# Side-chain replacements in a minibinder against a ribonuclease P protein

The target is the ribonuclease P protein component from a candidate division KSB1 bacterium.

Target sequence: MTNEARRRHGLPKAEILRGTKRFQELFETGRHQRGQLVDMVWMKAGRRQVAFATSRRVKRAVQRNAIKRRLREAYRLEQHAFAAGAAIIFIGHARILEADFEAVRAGMRKLARVLSAAGN

Starting minibinder: MKISDKNLPILEKAMNESFDAFFGGEFKTGKELRKKFKKEFPEISEKELEKYFKKFFKAYIDKNFDFD

All structures and outcomes here are computed predictions, not measurements, and real binding may differ.

## F57V, N64Y and F65D

For the binder carrying F57V, N64Y and F65D, predicted association is strongly disfavored relative to the starting design, which remains the baseline. Originally, binder Phe57 rests against target Gln24 and Phe27, Phe65 meets target Ile91, and Asn64 shares a backbone hydrogen bond with target Arg56. The variant cannot be placed reliably. Shrinking one hydrophobic side chain and giving another a charge are plausible causes.

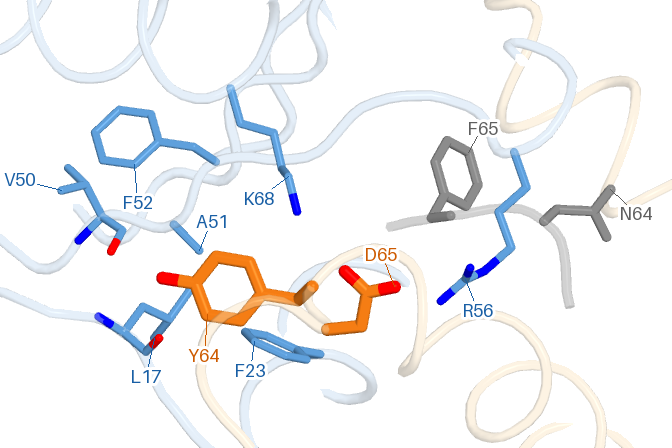
N64Y and F65D, laid onto the earlier pose near target Phe23, Phe52 and Arg56, with old side chains gray, new ones orange and target residues blue. The close-ups each come from a single predicted structure, whose polar contacts are dashed; the description keeps to bonds found in a majority of the models.

## N64E and F67I

For N64E with F67I, predicted binding is about steady, and the baseline stays. Binder Glu64 keeps its backbone bond and adds a salt bridge to target Arg57. On the binder's strand, Ile67 still touches target Phe23 and Ala53 but gives up Ile89 and a backbone bond to Lys68. An aromatic ring seems dispensable here, although the two effects could cancel.

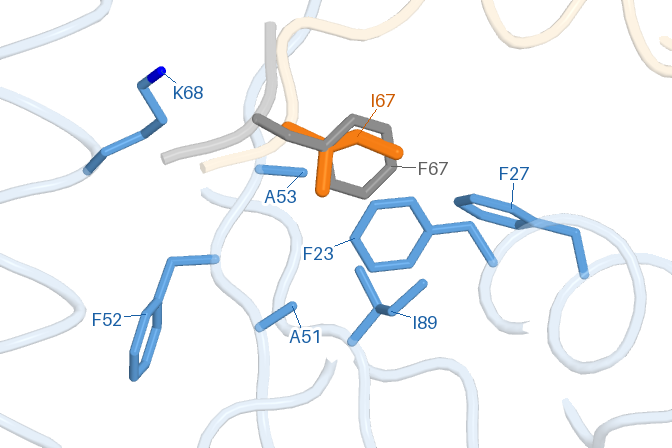
F67I beside target Phe23, Ala53 and Ile89.

## K54R, F65L and F67I

Under K54R, F65L and F67I, predicted affinity moves upward, and all three enter the baseline. Binder Arg54, in helix 3, only grazes target Gln24, which lysine held more closely. Leu65 keeps the backbone bond to target Arg56 without reaching Ile91, and Ile67 retains target Phe23 and Ala53.

The gains lie elsewhere: binder Phe22, Phe53 and Phe57 newly meet target Arg31, Gln24 and Phe23, respectively. Smaller strand residues may let the helices settle differently, but no single replacement can take the credit.

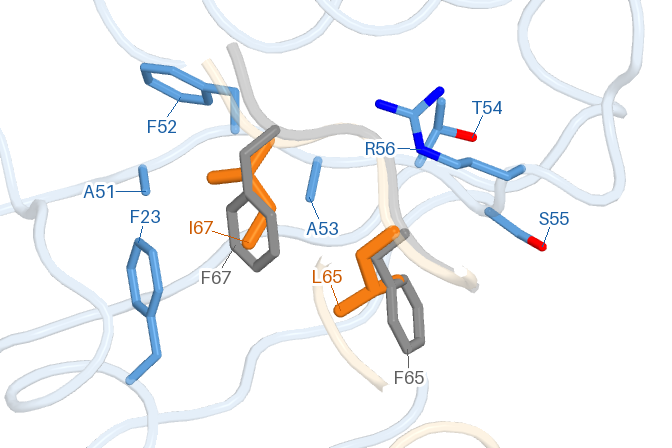
F67I and F65L near target Phe23, Ala53 and Arg56.

## G24D, R54T and L65E

Modelled with the target, the G24D, R54T and L65E variant is seemingly a weaker binder than the baseline and is dropped. Binder Asp24, in helix 1, gains bonds to target Arg34, Ser55 and Arg57, while Thr54 hydrogen-bonds to target Gln24. However, Glu65 loses the backbone bond to target Arg56, the pose shifts, and binder Phe23 leaves target Phe27. The new polar contacts apparently cannot compensate.

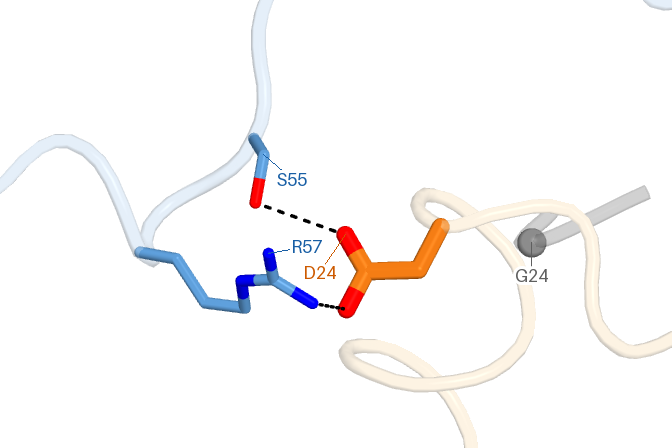
G24D with target Ser55 and Arg57.

## S18Y, F22Y and L65D

Per the model, binding after S18Y, F22Y and L65D moves sharply downward, so none is kept. Binder Tyr18 finds no lasting partner. Tyr22 keeps target Phe27 and the backbone bond to His32 but loses phenylalanine's broader packing. Asp65 loses its bond to target Arg56, and the binder shifts. Acidic residues at 65 repeatedly accompany a disturbed pose, suggesting that the position suits a nonpolar side chain.

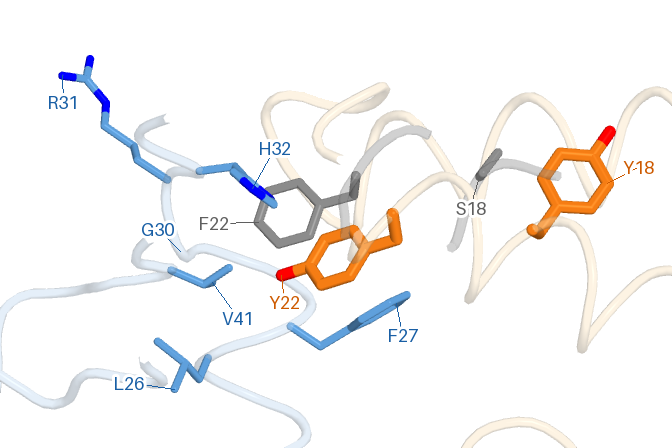
F22Y and S18Y near target Phe27, His32 and Val41.

## D20N, K28A and D68E

The binder bearing D20N, K28A and D68E is predicted to stick less well than the baseline, which stands. Binder position 20 has no stable contact before or after, Ala28 preserves the backbone pairing with target His32, and Glu68 keeps the salt bridges to target Lys68 and Arg72. Binder Phe22 loses its bond to target His32, but contacts at the replaced positions do not explain the decline.

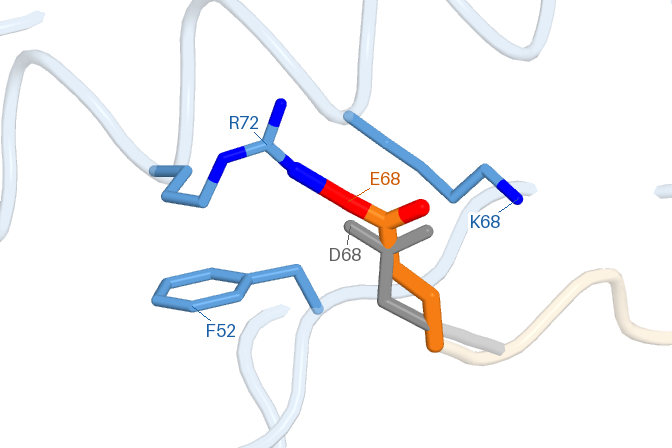
D68E with target Phe52, Lys68 and Arg72.

## F23A, T29N and F53Y

For the binder carrying F23A, T29N and F53Y, modelled association is strongly disfavored, and the baseline holds. Binder Ala23 cannot reach target Phe27 and Val41 as phenylalanine did. Asn29 loses threonine's hydrogen bond to the backbone of target Gly30, and Tyr53 keeps target Glu28 but leaves Gln24 and Phe27. Uncovering the hydrophobic ring of target Phe27 probably contributes.

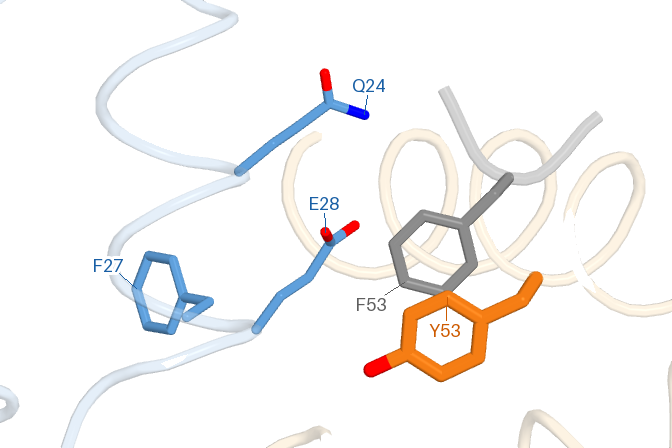
F53Y beside target Gln24, Phe27 and Glu28.

## T29S and I61V

For T29S with I61V, computed binding is lower, and neither is retained. Serine keeps a hydroxyl in the binder's loop yet loses the hydrogen bond to target Gly30, perhaps because threonine's methyl helps orient that group. Binder position 61 makes no consistent target contact in either form, so any effect there may be indirect.

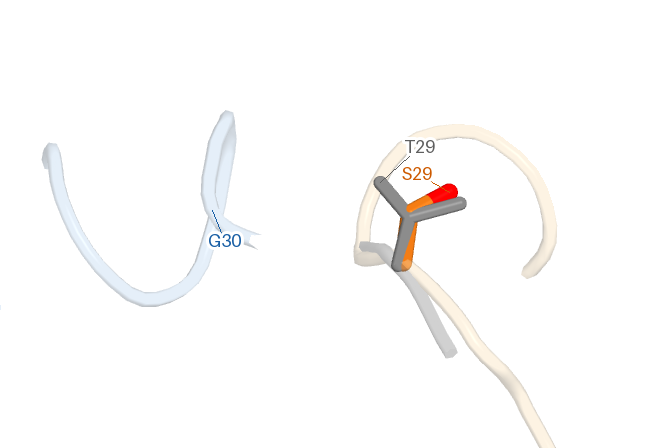
T29S next to target Gly30.

## F57M, L65I and I67Y

Under F57M, L65I and I67Y, predicted affinity falls steeply, leaving the baseline unchanged. Binder Met57 keeps only target Phe27, losing Phe23 and Gln24. Ile65 takes over the site on target Phe23 and Ala53 formerly held by binder Ile67, while Tyr67 moves toward target Ile16 and Arg18. The strand appears to slide, and binder Asp66 and Asp68 both lose packing.

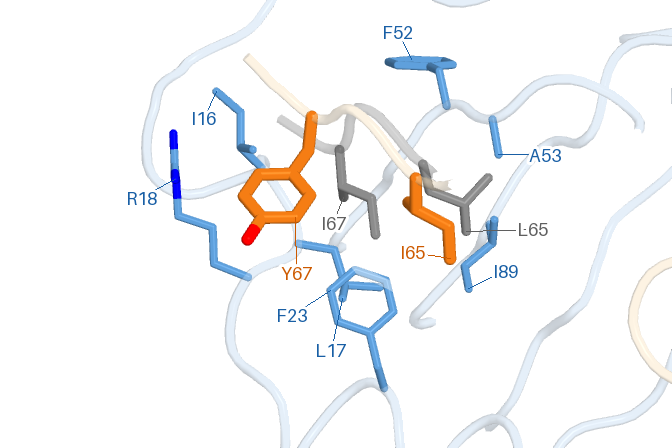
I67Y and L65I near target Ile16, Phe23 and Ala53, with the old binder laid onto the new pose.

## E50H and F53Y

The modelled E50H and F53Y variant is seemingly a weaker binder and is set aside. Binder His50 replaces a like-charge encounter with target Glu28 by a hydrogen bond, which ought to help. Yet Tyr53 again leaves target Gln24 and Phe27, and binder Phe19 and Phe22 also come off that ring. Tyrosine's hydroxyl may fit poorly in this aromatic cluster.

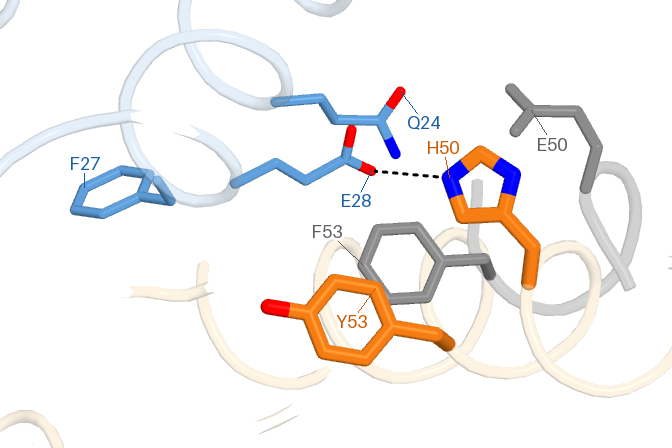
F53Y and E50H near target Gln24, Phe27 and Glu28.

## D66G, I67Y and D68N

Per the model, binding after D66G, I67Y and D68N drops far below the baseline, which stays. The binder's two aspartates had paired with the backbone of target Thr54 and Phe52 and formed salt bridges with Arg64, Lys68 and Arg72. All these links disappear, and binder Tyr67 moves to target Ile16 and Leu17. Losing both strand pairing and charge complementarity likely accounts for much of the drop.

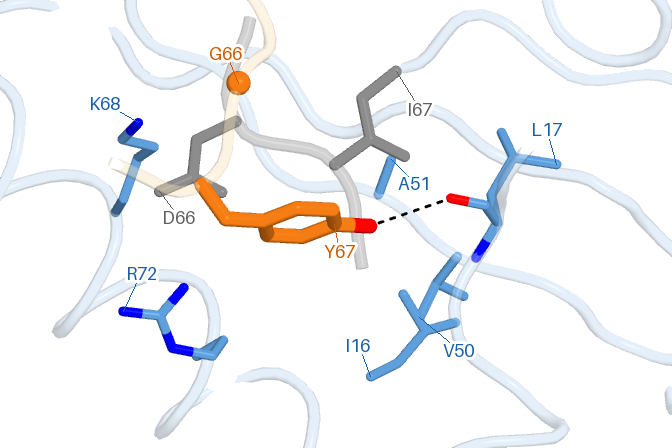
I67Y and D66G near target Ile16, Leu17 and Lys68, with the old binder laid onto the new pose.

## K31L, I67Y and D68E

The binder bearing K31L, I67Y and D68E is expected to stick far less well than the baseline and is discarded. Binder Leu31 keeps the backbone bond to target Glu28, and Tyr67 stays on target Phe23 and Ala53. Glu68 retains the salt bridge to target Arg72 but loses the one to Lys68. These modest changes hardly explain so large a loss, though every Tyr67 variant fares very poorly.

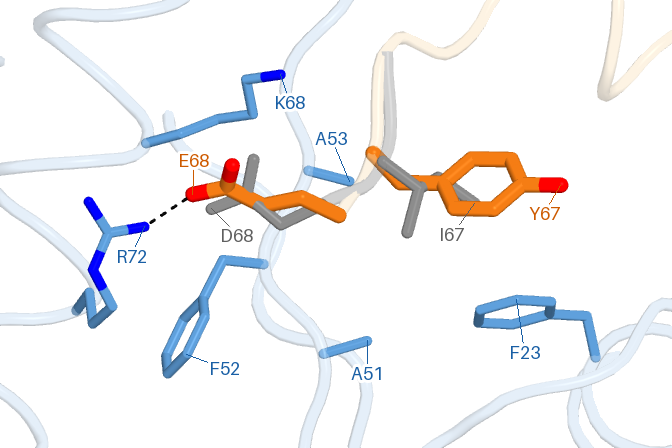
D68E and I67Y with target Phe23, Ala53, Lys68 and Arg72.

## F19V and N64E

For the binder carrying F19V and N64E, predicted association is disfavored, so the baseline remains. Binder Val19 falls short of target Phe27, and nearby binder Phe22 loses that contact too. Glu64 preserves the backbone bond to target Arg56. Since N64E appeared earlier in a neutral variant, the missing ring in helix 1 is the likelier cause.

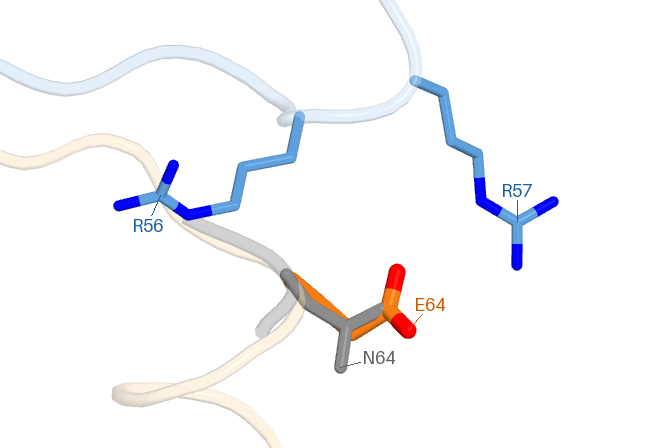
N64E beside target Arg56 and Arg57.

## G25W and G30T

For G25W with G30T, computed binding is much lower, and neither is kept. Both add contacts that the glycines lacked: binder Trp25 lies against target His32, Arg34 and Asp39, and Thr30 bonds to the backbone of target Phe27 and Glu28. Meanwhile, binder Phe19 and Phe22 leave target Phe27. The glycines may permit backbone turns or a close approach that larger residues hinder.

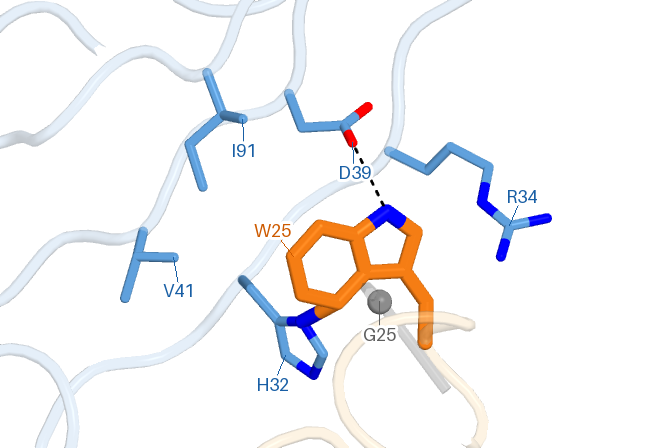
G25W among target His32, Arg34 and Asp39.

## F19V, F22L and D62L

Under F19V, F22L and D62L, expected affinity moves downward, and the baseline holds. Binder Val19 again loses target Phe27. Leu22 touches only target His32, whereas phenylalanine also reached Phe27, Gly30, Arg31 and Val41. Binder Leu62 loses a backbone hydrogen bond with target Arg56 and removes a negative charge near it. The three effects cannot be separated here.

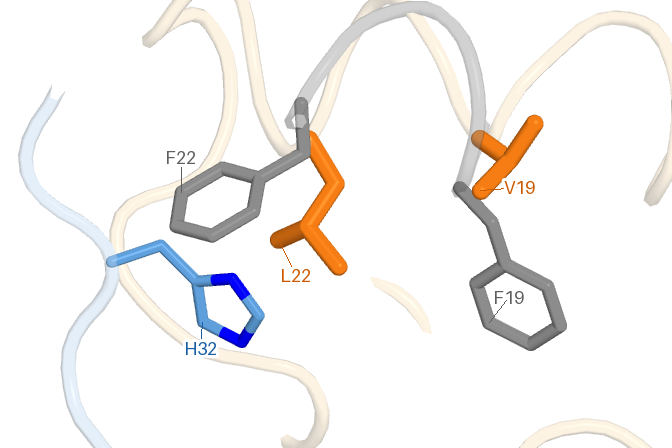
F22L and F19V with target His32, the old binder laid onto the new pose.

## K31T and N64H

In the modelled complex, the K31T and N64H variant is seemingly a weaker binder and is not carried forward. Binder Thr31, in helix 2, loses the backbone bond to target Glu28, while His64 keeps its own to target Arg56. Threonine branches close to the backbone and generally suits helices less well than lysine, which may matter here.

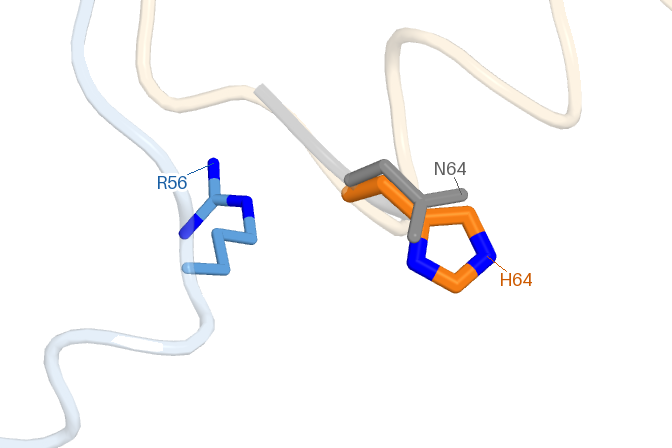
N64H next to target Arg56.

## F23I, K31E and D62E

Per the model, binding after F23I, K31E and D62E moves far downward, and the baseline stays. Binder Ile23 still meets target Phe27, trading Val41 for Ile91, and Glu62 keeps the bond to target Arg56. Binder Glu31 loses its backbone bond to target Glu28, possibly through charge repulsion. Binder Phe22 also sheds much of its packing, so the damage may be spread across several positions.

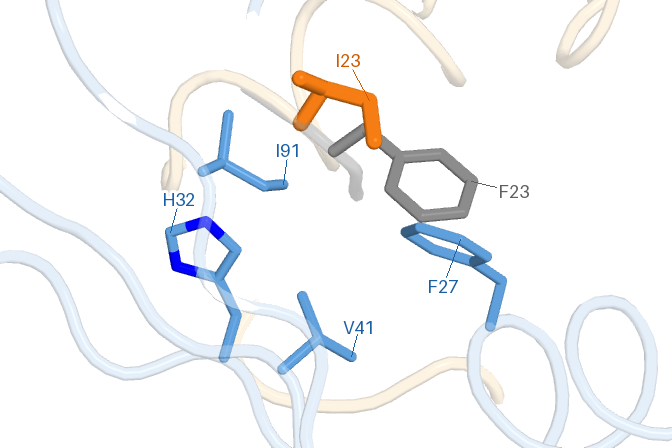
F23I among target Phe27, His32, Val41 and Ile91.

## F23M and R34Q

The binder bearing F23M and R34Q is predicted to stick less well than the baseline and is dropped. Binder Met23 keeps target Phe27 but loses Val41. In helix 2, Gln34 offers target Glu28 a hydrogen bond where arginine made a salt bridge. Reduced packing and the lost charge pair could each contribute.

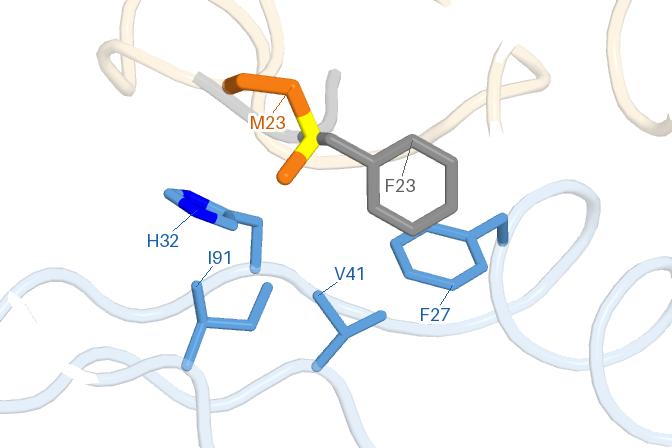
F23M near target Phe27, His32, Val41 and Ile91.

## F22L and K58A

For the binder carrying F22L and K58A, predicted association is favored over the baseline, and both are kept. Binder Leu22 narrows its contacts to target His32, and Ala58 gives up target Thr20, only brushing Gln24. In exchange, binder Phe23 gains target His32 and Ile91, and Arg54 gains a backbone hydrogen bond with target Gln24.

A smaller neighbor may let binder Phe23 seat better, though neither replacement is tested alone. Binder Phe19 leaves target Phe27 and binder Lys31 loses its bond to target Glu28, so those contacts appear dispensable and cannot by themselves explain earlier declines.

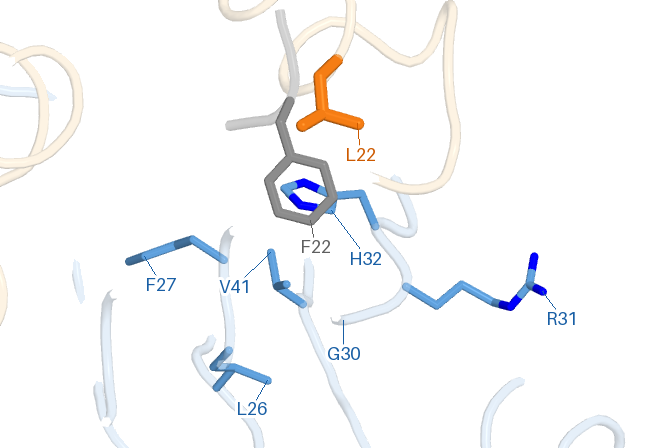
F22L near target Phe27, Arg31, His32 and Val41.

## The final design

The best design overall carries F22L, K54R, K58A, F65L and F67I. Its interface is confidently modelled, and it is predicted to bind far better than the start.

Final sequence: MKISDKNLPILEKAMNESFDALFGGEFKTGKELRKKFKKEFPEISEKELEKYFRKFFAAYIDKNLDID

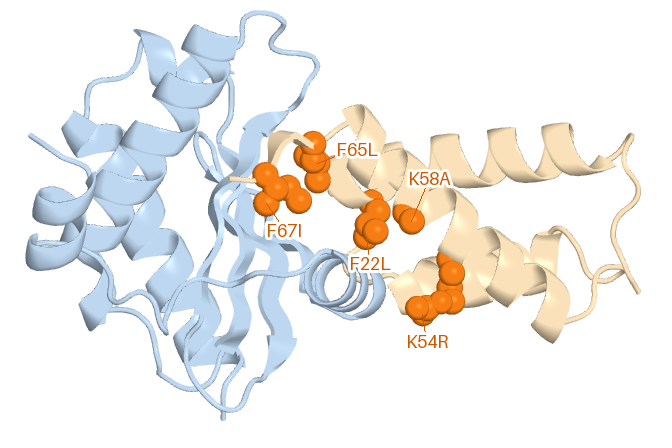
The whole final complex, with the target pale blue, the binder pale orange and side chains that differ from the start as orange spheres.

## What this target wants from a binder

The predictions favor hydrophobic cover for target Phe27, supplied in the final design by binder Phe23, Phe57, Ile61, Leu65 and Ile67. The best variants keep phenylalanine at binder positions 19, 23, 53 and 57, while aliphatic side chains serve at 22, 65 and 67.

They also favor backbone pairing supported by complementary charges. Binder Asp66 and Asp68 pair with target Thr54 and Phe52 and form salt bridges with Arg64, Lys68 and Arg72. Binder Arg34 and Arg54 engage target Glu28, and binder positions 28 and 64 hold the backbone of target His32 and Arg56.

The predictions disfavor variants with an acid at binder position 65, tyrosine at 53 or 67, bulk in place of Gly25 and Gly30, or replacements of Thr29, Lys31 or Asp68. Because replacements always come in groups, these preferences are inferences. Added contacts alone are a poor guide, since the favored variants lose contacts at the replaced positions while other residues gain them.